# Substitutions in a minibinder against a Francisella winged helix-turn-helix protein

The target is a winged helix-turn-helix domain-containing protein from Francisella.

Target sequence, possibly one domain of the protein: MNDHKVILDNQEIHLSKKEISILSYLVRHSGKLVMQNAILHEVWGDCYGDEVQYLRVYIGQLRKKFSACKKQPLIVTENAIGHRFIPAD

Starting binder sequence: SLFNLPSSGIQIIIYIGDGKYLVKANVRFDPKKKEVTHEFDFYDKNGEELFGTDPETVSVSPNVTEKDILKILRKRAEKLAKAYDKIEAQQ

All structures and binding outcomes here are computed predictions, not assay results.

(1) The first design introduces K79R in the binder's helix, where Lys79 only grazes the target's Gln53. The substitution is predicted to leave complex formation essentially unaffected, so the starting sequence remains the running best. Arg79 rests more fully against Gln53, but it preserves a long, positively charged side chain, which may be why the exchange matters little.

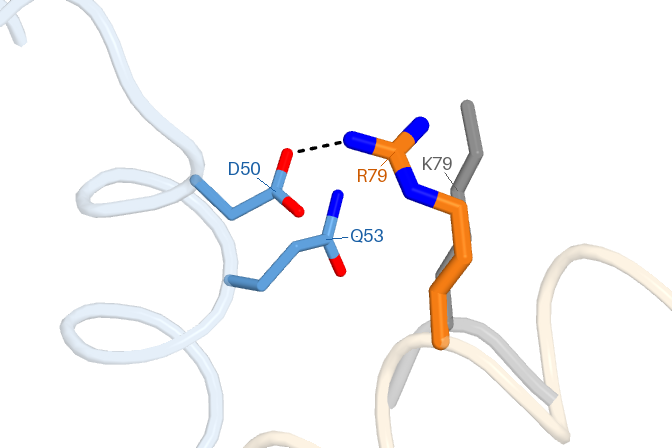
K79R, with the old side chain in gray, the new one in orange, and target residues Asp50 and Gln53 in blue. Throughout, dashed lines are the polar contacts of just the one model drawn; some don't hold up in repeat predictions, and the text doesn't count them.

(2) K86F and E88Q are made together in the helix, where Lys86 lies against the target's Tyr54 and Glu88 brushes its Gln61. When the pair is modeled, the complex is stabilized, and this design becomes the running best. Phe86 and Gln88 keep the same respective contacts. An aromatic ring plausibly suits Tyr54 better than a flexible, charged lysine does, although neither substitution can be credited separately.

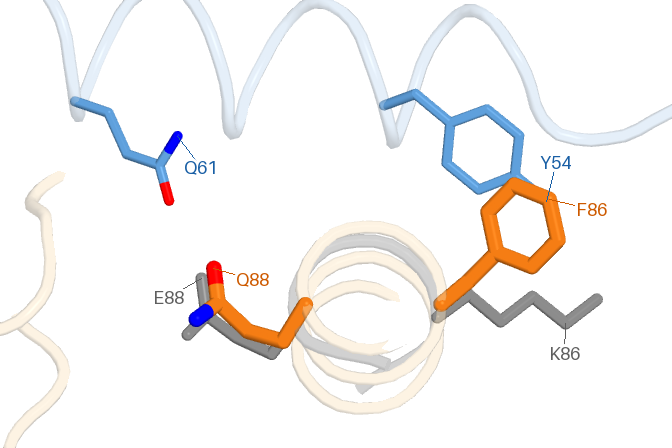
K86F and E88Q with target residues Tyr54 and Gln61.

(3) L80A shortens a helix residue of the binder that packs against the target's Arg56. When it is introduced, the predicted complex is far weaker, and Leu80 is retained. Ala80 no longer reaches Arg56 and makes only a marginal contact with the target's Val57. A methyl group is probably too small to fill the space beside the arginine's aliphatic stem.

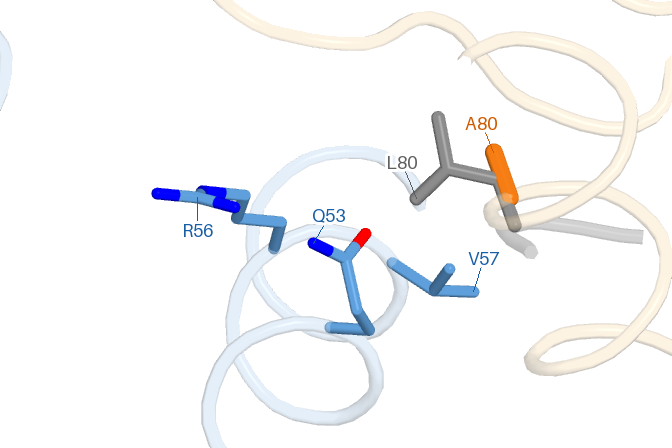
L80A with target residues Gln53, Arg56 and Val57.

(4) L50F alters the binder's fourth strand, where Leu50 lightly touches the target's Gln61 and Lys64. The substitution is predicted to disfavor complex formation and is not carried forward. Phe50 keeps only the faint contact with Lys64, and the neighboring binder residue Phe51 loses its packing against Gln61. The ring seems to add bulk without gaining any useful contact.

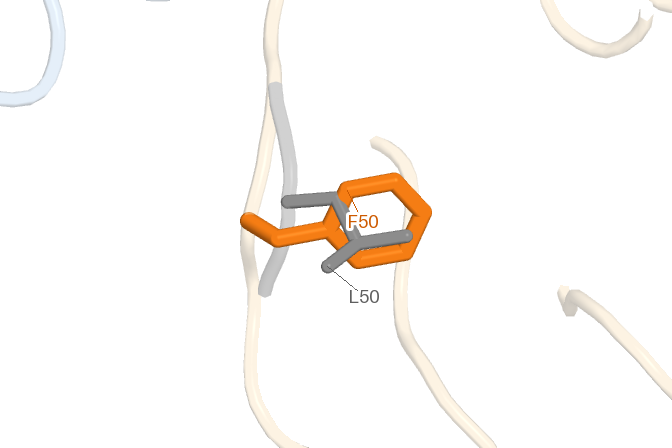
L50F in the binder, with no target residue near enough to be drawn.

(5) The next design combines L80Y and A83V in the helix, where Leu80 meets the target's Arg56 and Ala83 sits against its Gln53 and Tyr54. When both are modeled, the complex is destabilized, and the running best stands. Tyr80 contacts the target's Gln53, Arg56 and Val57, Val83 adds Val57 to the alanine's partners, and the binder's Gln88 gains a hydrogen bond to the target's Gln61. The added contacts bring no net benefit, perhaps because the larger side chains crowd the same patch.

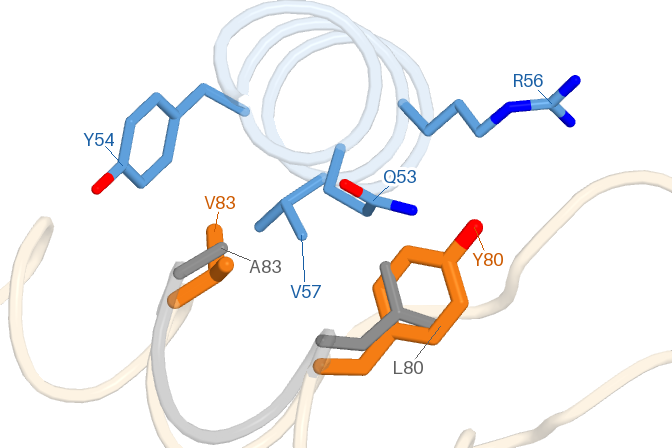
L80Y and A83V with target residues Gln53, Tyr54, Arg56 and Val57.

(6) D54L replaces a binder loop aspartate that forms a salt bridge with the target's Arg63 and both hydrogen-bonds to and rests against its Thr77. With leucine introduced, the computed complex is weaker, so Asp54 stays. Leu54 lies against both partners, and the binder's Thr57 gains a backbone hydrogen bond with the target's Asn79. These contacts apparently cannot replace the charge pairing and hydrogen bonding of a carboxylate.

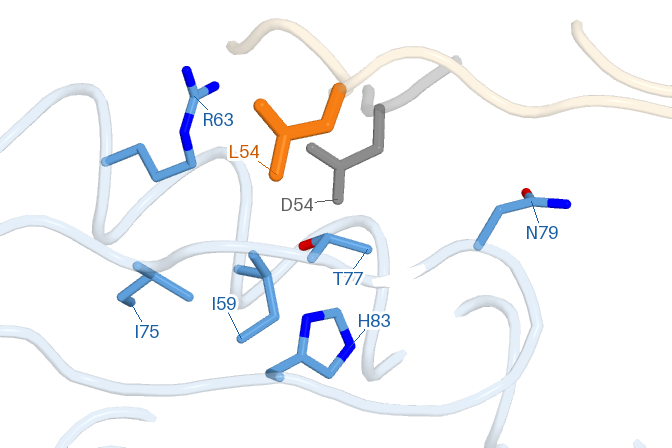
D54L with target residues Ile59, Arg63, Ile75, Thr77, Asn79 and His83.

(7) F51V and I87L are introduced together. Phe51, on the binder's fourth strand, covers the target's Val57, Gly60 and Gln61, while Ile87, on the binder's helix, contacts the target's Tyr54, Val57 and Tyr58. The pair is predicted to disfavor complex formation strongly and is discarded. No reliable bound arrangement emerges, so the new contacts are unknown. Valine may be too short to reach the surface that Gly60 leaves open, and leucine's different branching may fit poorly, but their effects cannot be separated.

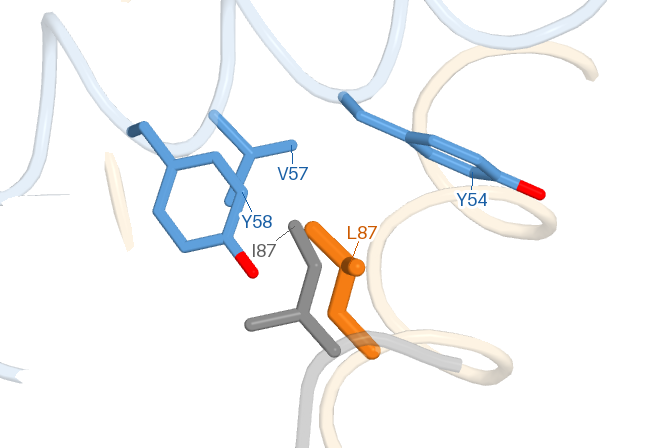
I87L with target residues Tyr54, Val57 and Tyr58.

(8) Y84N exchanges a binder helix tyrosine that leans on the target's Val57. When it is modeled, the complex is greatly destabilized, and Tyr84 is kept. The binder can no longer be placed on the target with confidence. A short, polar asparagine probably cannot supply the broad surface with which the ring covers the hydrophobic valine.

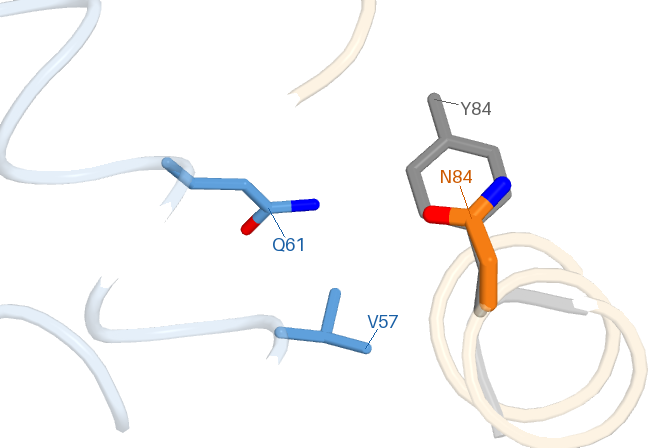
Y84N with target residues Val57 and Gln61.

(9) I12V trims a residue of the binder's first strand that has no persistent contact with the target. When it is introduced, the predicted complex is tighter, making this design the running best. Val12 likewise has no steady target partner, and the binder's Phe51 loses its packing against the target's Gln61. The contacts do not explain the gain, which might arise within the binder's own fold.

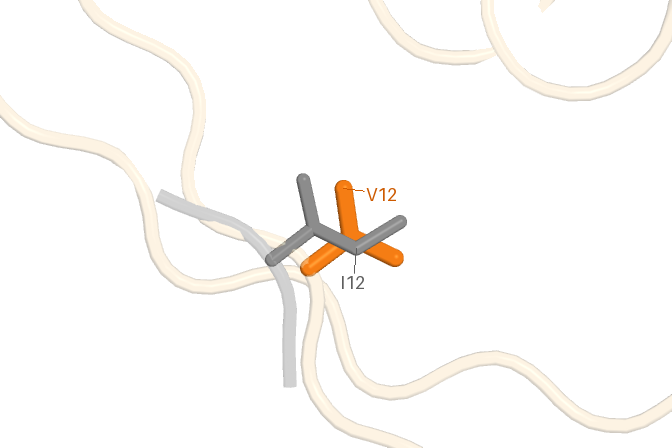
I12V in the binder, with no target residue near enough to be drawn.

(10) P62A changes a binder loop proline that does not consistently touch the target. The substitution is expected to disfavor complex formation, and the running best is unchanged. Ala62 makes no lasting target contact either, so the interface offers no explanation. Proline restricts the backbone, and its removal may loosen the loop.

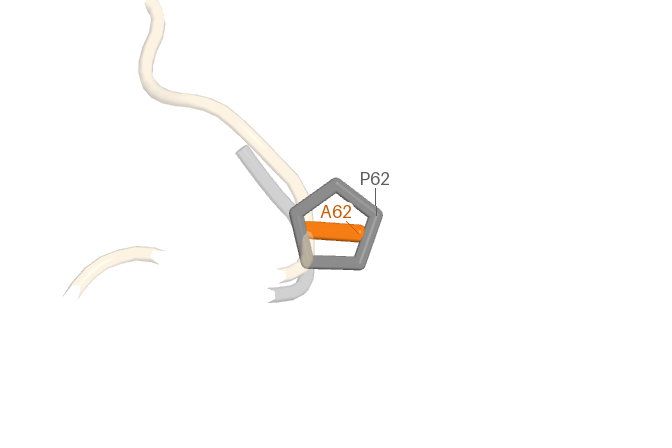
P62A in the binder, with no target residue near enough to be drawn.

(11) F86L revisits the helix position where the binder's Phe86 lies against the target's Tyr54. When leucine is modeled there, the complex is destabilized, and Phe86 is retained. Leu86 still meets Tyr54, while the binder's Arg76 now sits near the target's like-charged Arg56. The result suggests that Tyr54 prefers an aromatic partner to a smaller aliphatic one, although repulsion between the arginines may contribute.

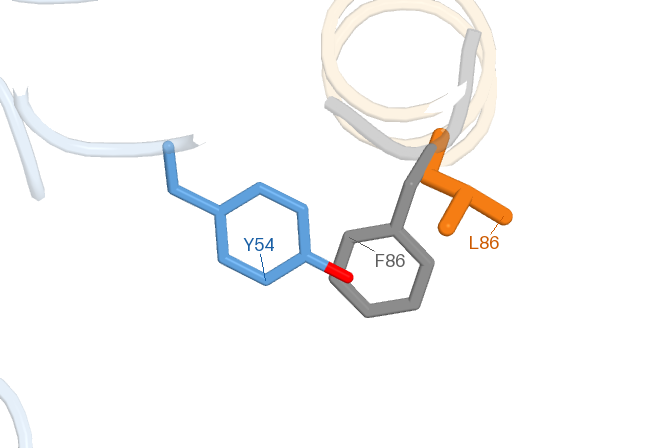
F86L with target residue Tyr54.

(12) K79Q removes the charge of the binder's Lys79, which in the running best packs against the target's Gln53. When it is introduced, the computed complex is much weaker, and the substitution is dropped. Gln79 only skims Gln53. The target's Arg56 loses its contact with the binder's Leu80, gaining instead a backbone hydrogen bond with the binder's His38 and both a hydrogen bond and packing with its Thr53. Since arginine is tolerated at position 79, a long, positive side chain appears to matter there.

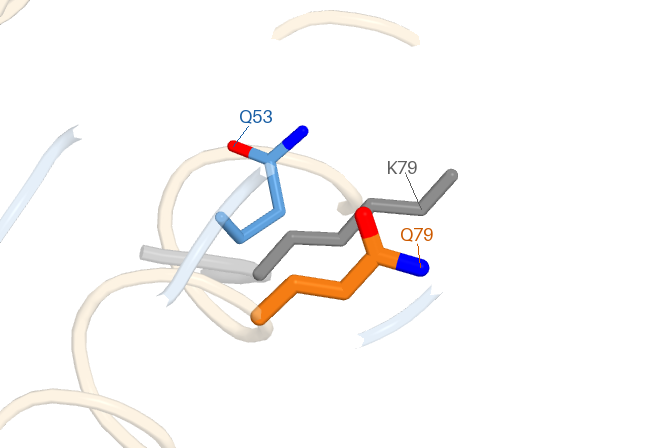
K79Q with target residue Gln53.

(13) I13P places a proline in the binder's first strand, where Ile13 has no stable target contact. The substitution is predicted to favor complex formation, and the design becomes the running best. Pro13 has no regular target partner either, but the binder's Phe51 regains its packing against the target's Gln61. Proline usually disrupts strands, yet here it may adjust the sheet favorably. The restored contact is an uncertain explanation, since design 9 improves while losing it.

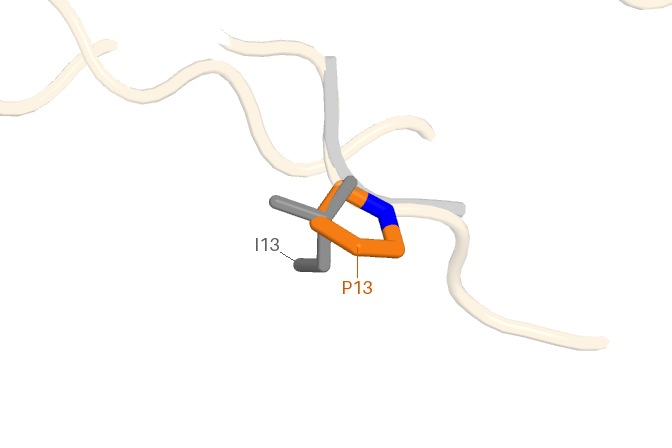
I13P in the binder, with no target residue near enough to be drawn.

(14) L50F is now made in a binder carrying Val12 and Pro13, whose Leu50 just brushes the target's Lys64. When it is modeled, the complex is greatly destabilized, so Leu50 remains. Phe50 touches Lys64 just as lightly, and the binder's Arg76 comes close to the target's Arg56, a potentially repulsive pairing. The loss in both backgrounds suggests that the ring is poorly accommodated at this edge of the interface.

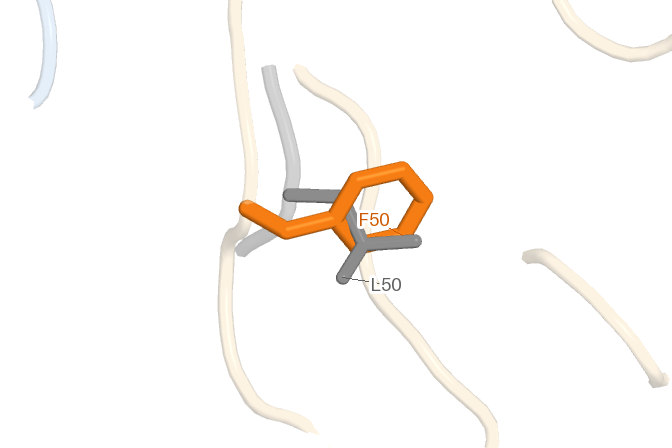
L50F in the binder, with no target residue near enough to be drawn.

(15) F51R and L80I together alter the binder's Phe51, which spans the target's Val57, Gly60 and Gln61, and its Leu80, which adjoins the target's Arg56. When they are introduced, the predicted complex is far weaker, and neither is kept. The bound arrangement is too uncertain to assign contacts. Arginine may bring an unwelcome charge to a largely nonpolar patch near the target's Arg63, and the β-branched isoleucine may suit the helix less well; either could be responsible.

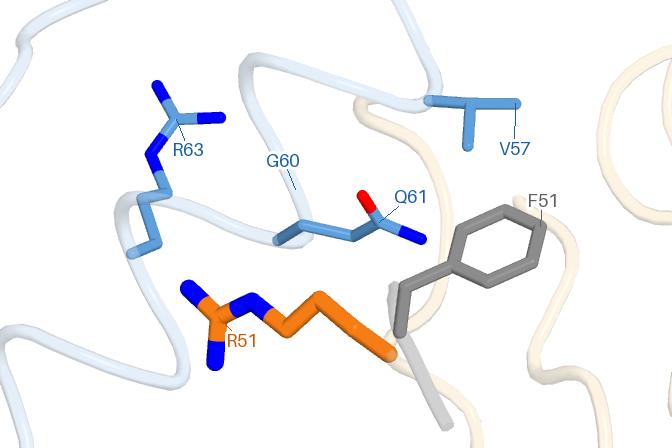
F51R with target residues Val57, Gly60, Gln61 and Arg63.

(16) A83I enlarges the binder helix alanine that faces the target's Gln53 and Tyr54. The substitution is predicted to leave complex formation about the same, and Ala83 stays. Ile83 keeps both partners and also reaches the target's Val57. The target's Arg56 gains hydrogen bonds with the binder's Thr53 and the backbone of Asp54 but loses its packing with Leu80, while the binder's Pro55 settles against the target's Asn79. These gains and losses may roughly cancel.

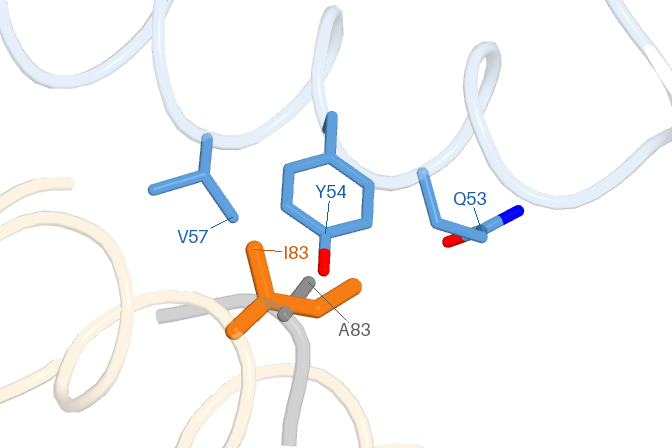
A83I with target residues Gln53, Tyr54 and Val57.

The best design overall is design 13, which carries I12V, I13P, K86F and E88Q and is predicted to bind far better than the starting sequence, through a confidently modeled interface.

Final binder sequence: SLFNLPSSGIQVPIYIGDGKYLVKANVRFDPKKKEVTHEFDFYDKNGEELFGTDPETVSVSPNVTEKDILKILRKRAEKLAKAYDFIQAQQ

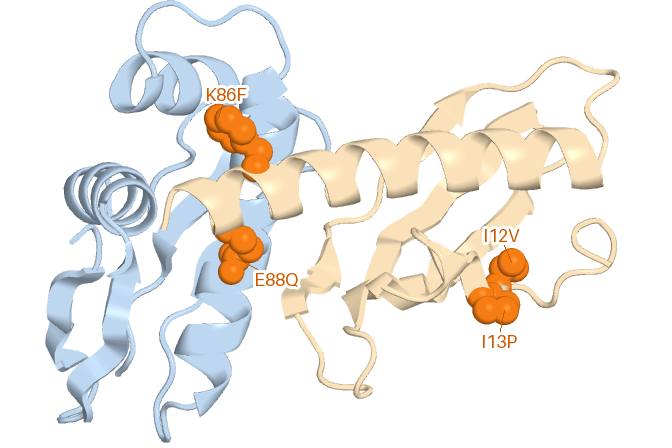
The final complex, with the target in pale blue, the binder in pale orange, and side chains that differ from the start as orange spheres.

The predictions favor a binder that covers the target's helical surface from Gln53 to Gln61 with well-fitted aromatic and aliphatic side chains. On the binder, these are Phe51 over the target's Val57, Gly60 and Gln61, Tyr84 against Val57, Phe86 against Tyr54, and Ile87 among Tyr54, Val57 and Tyr58. Single substitutions support the rings at positions 84 and 86 and the leucine at position 80, beside the target's Arg56, whereas the evidence for positions 51 and 87 comes only from paired changes. Binder position 83 accepts either alanine or isoleucine.

Around this core, the predictions favor an acidic binder Asp54 paired with the target's Arg63 and Thr77, and lysine or arginine at binder position 79. The binder's Glu56 also forms a salt bridge with the target's Arg56, though its contribution is untested. Away from the interface, Val12, Pro13 and Pro62 are preferred in the binder for reasons the contacts leave unresolved. The models argue against shrinking binder residues 80, 84 or 86, removing the charge at 54 or 79, placing phenylalanine at 50, or combining Tyr80 with Val83. Additional contacts alone do not ensure tighter predicted binding.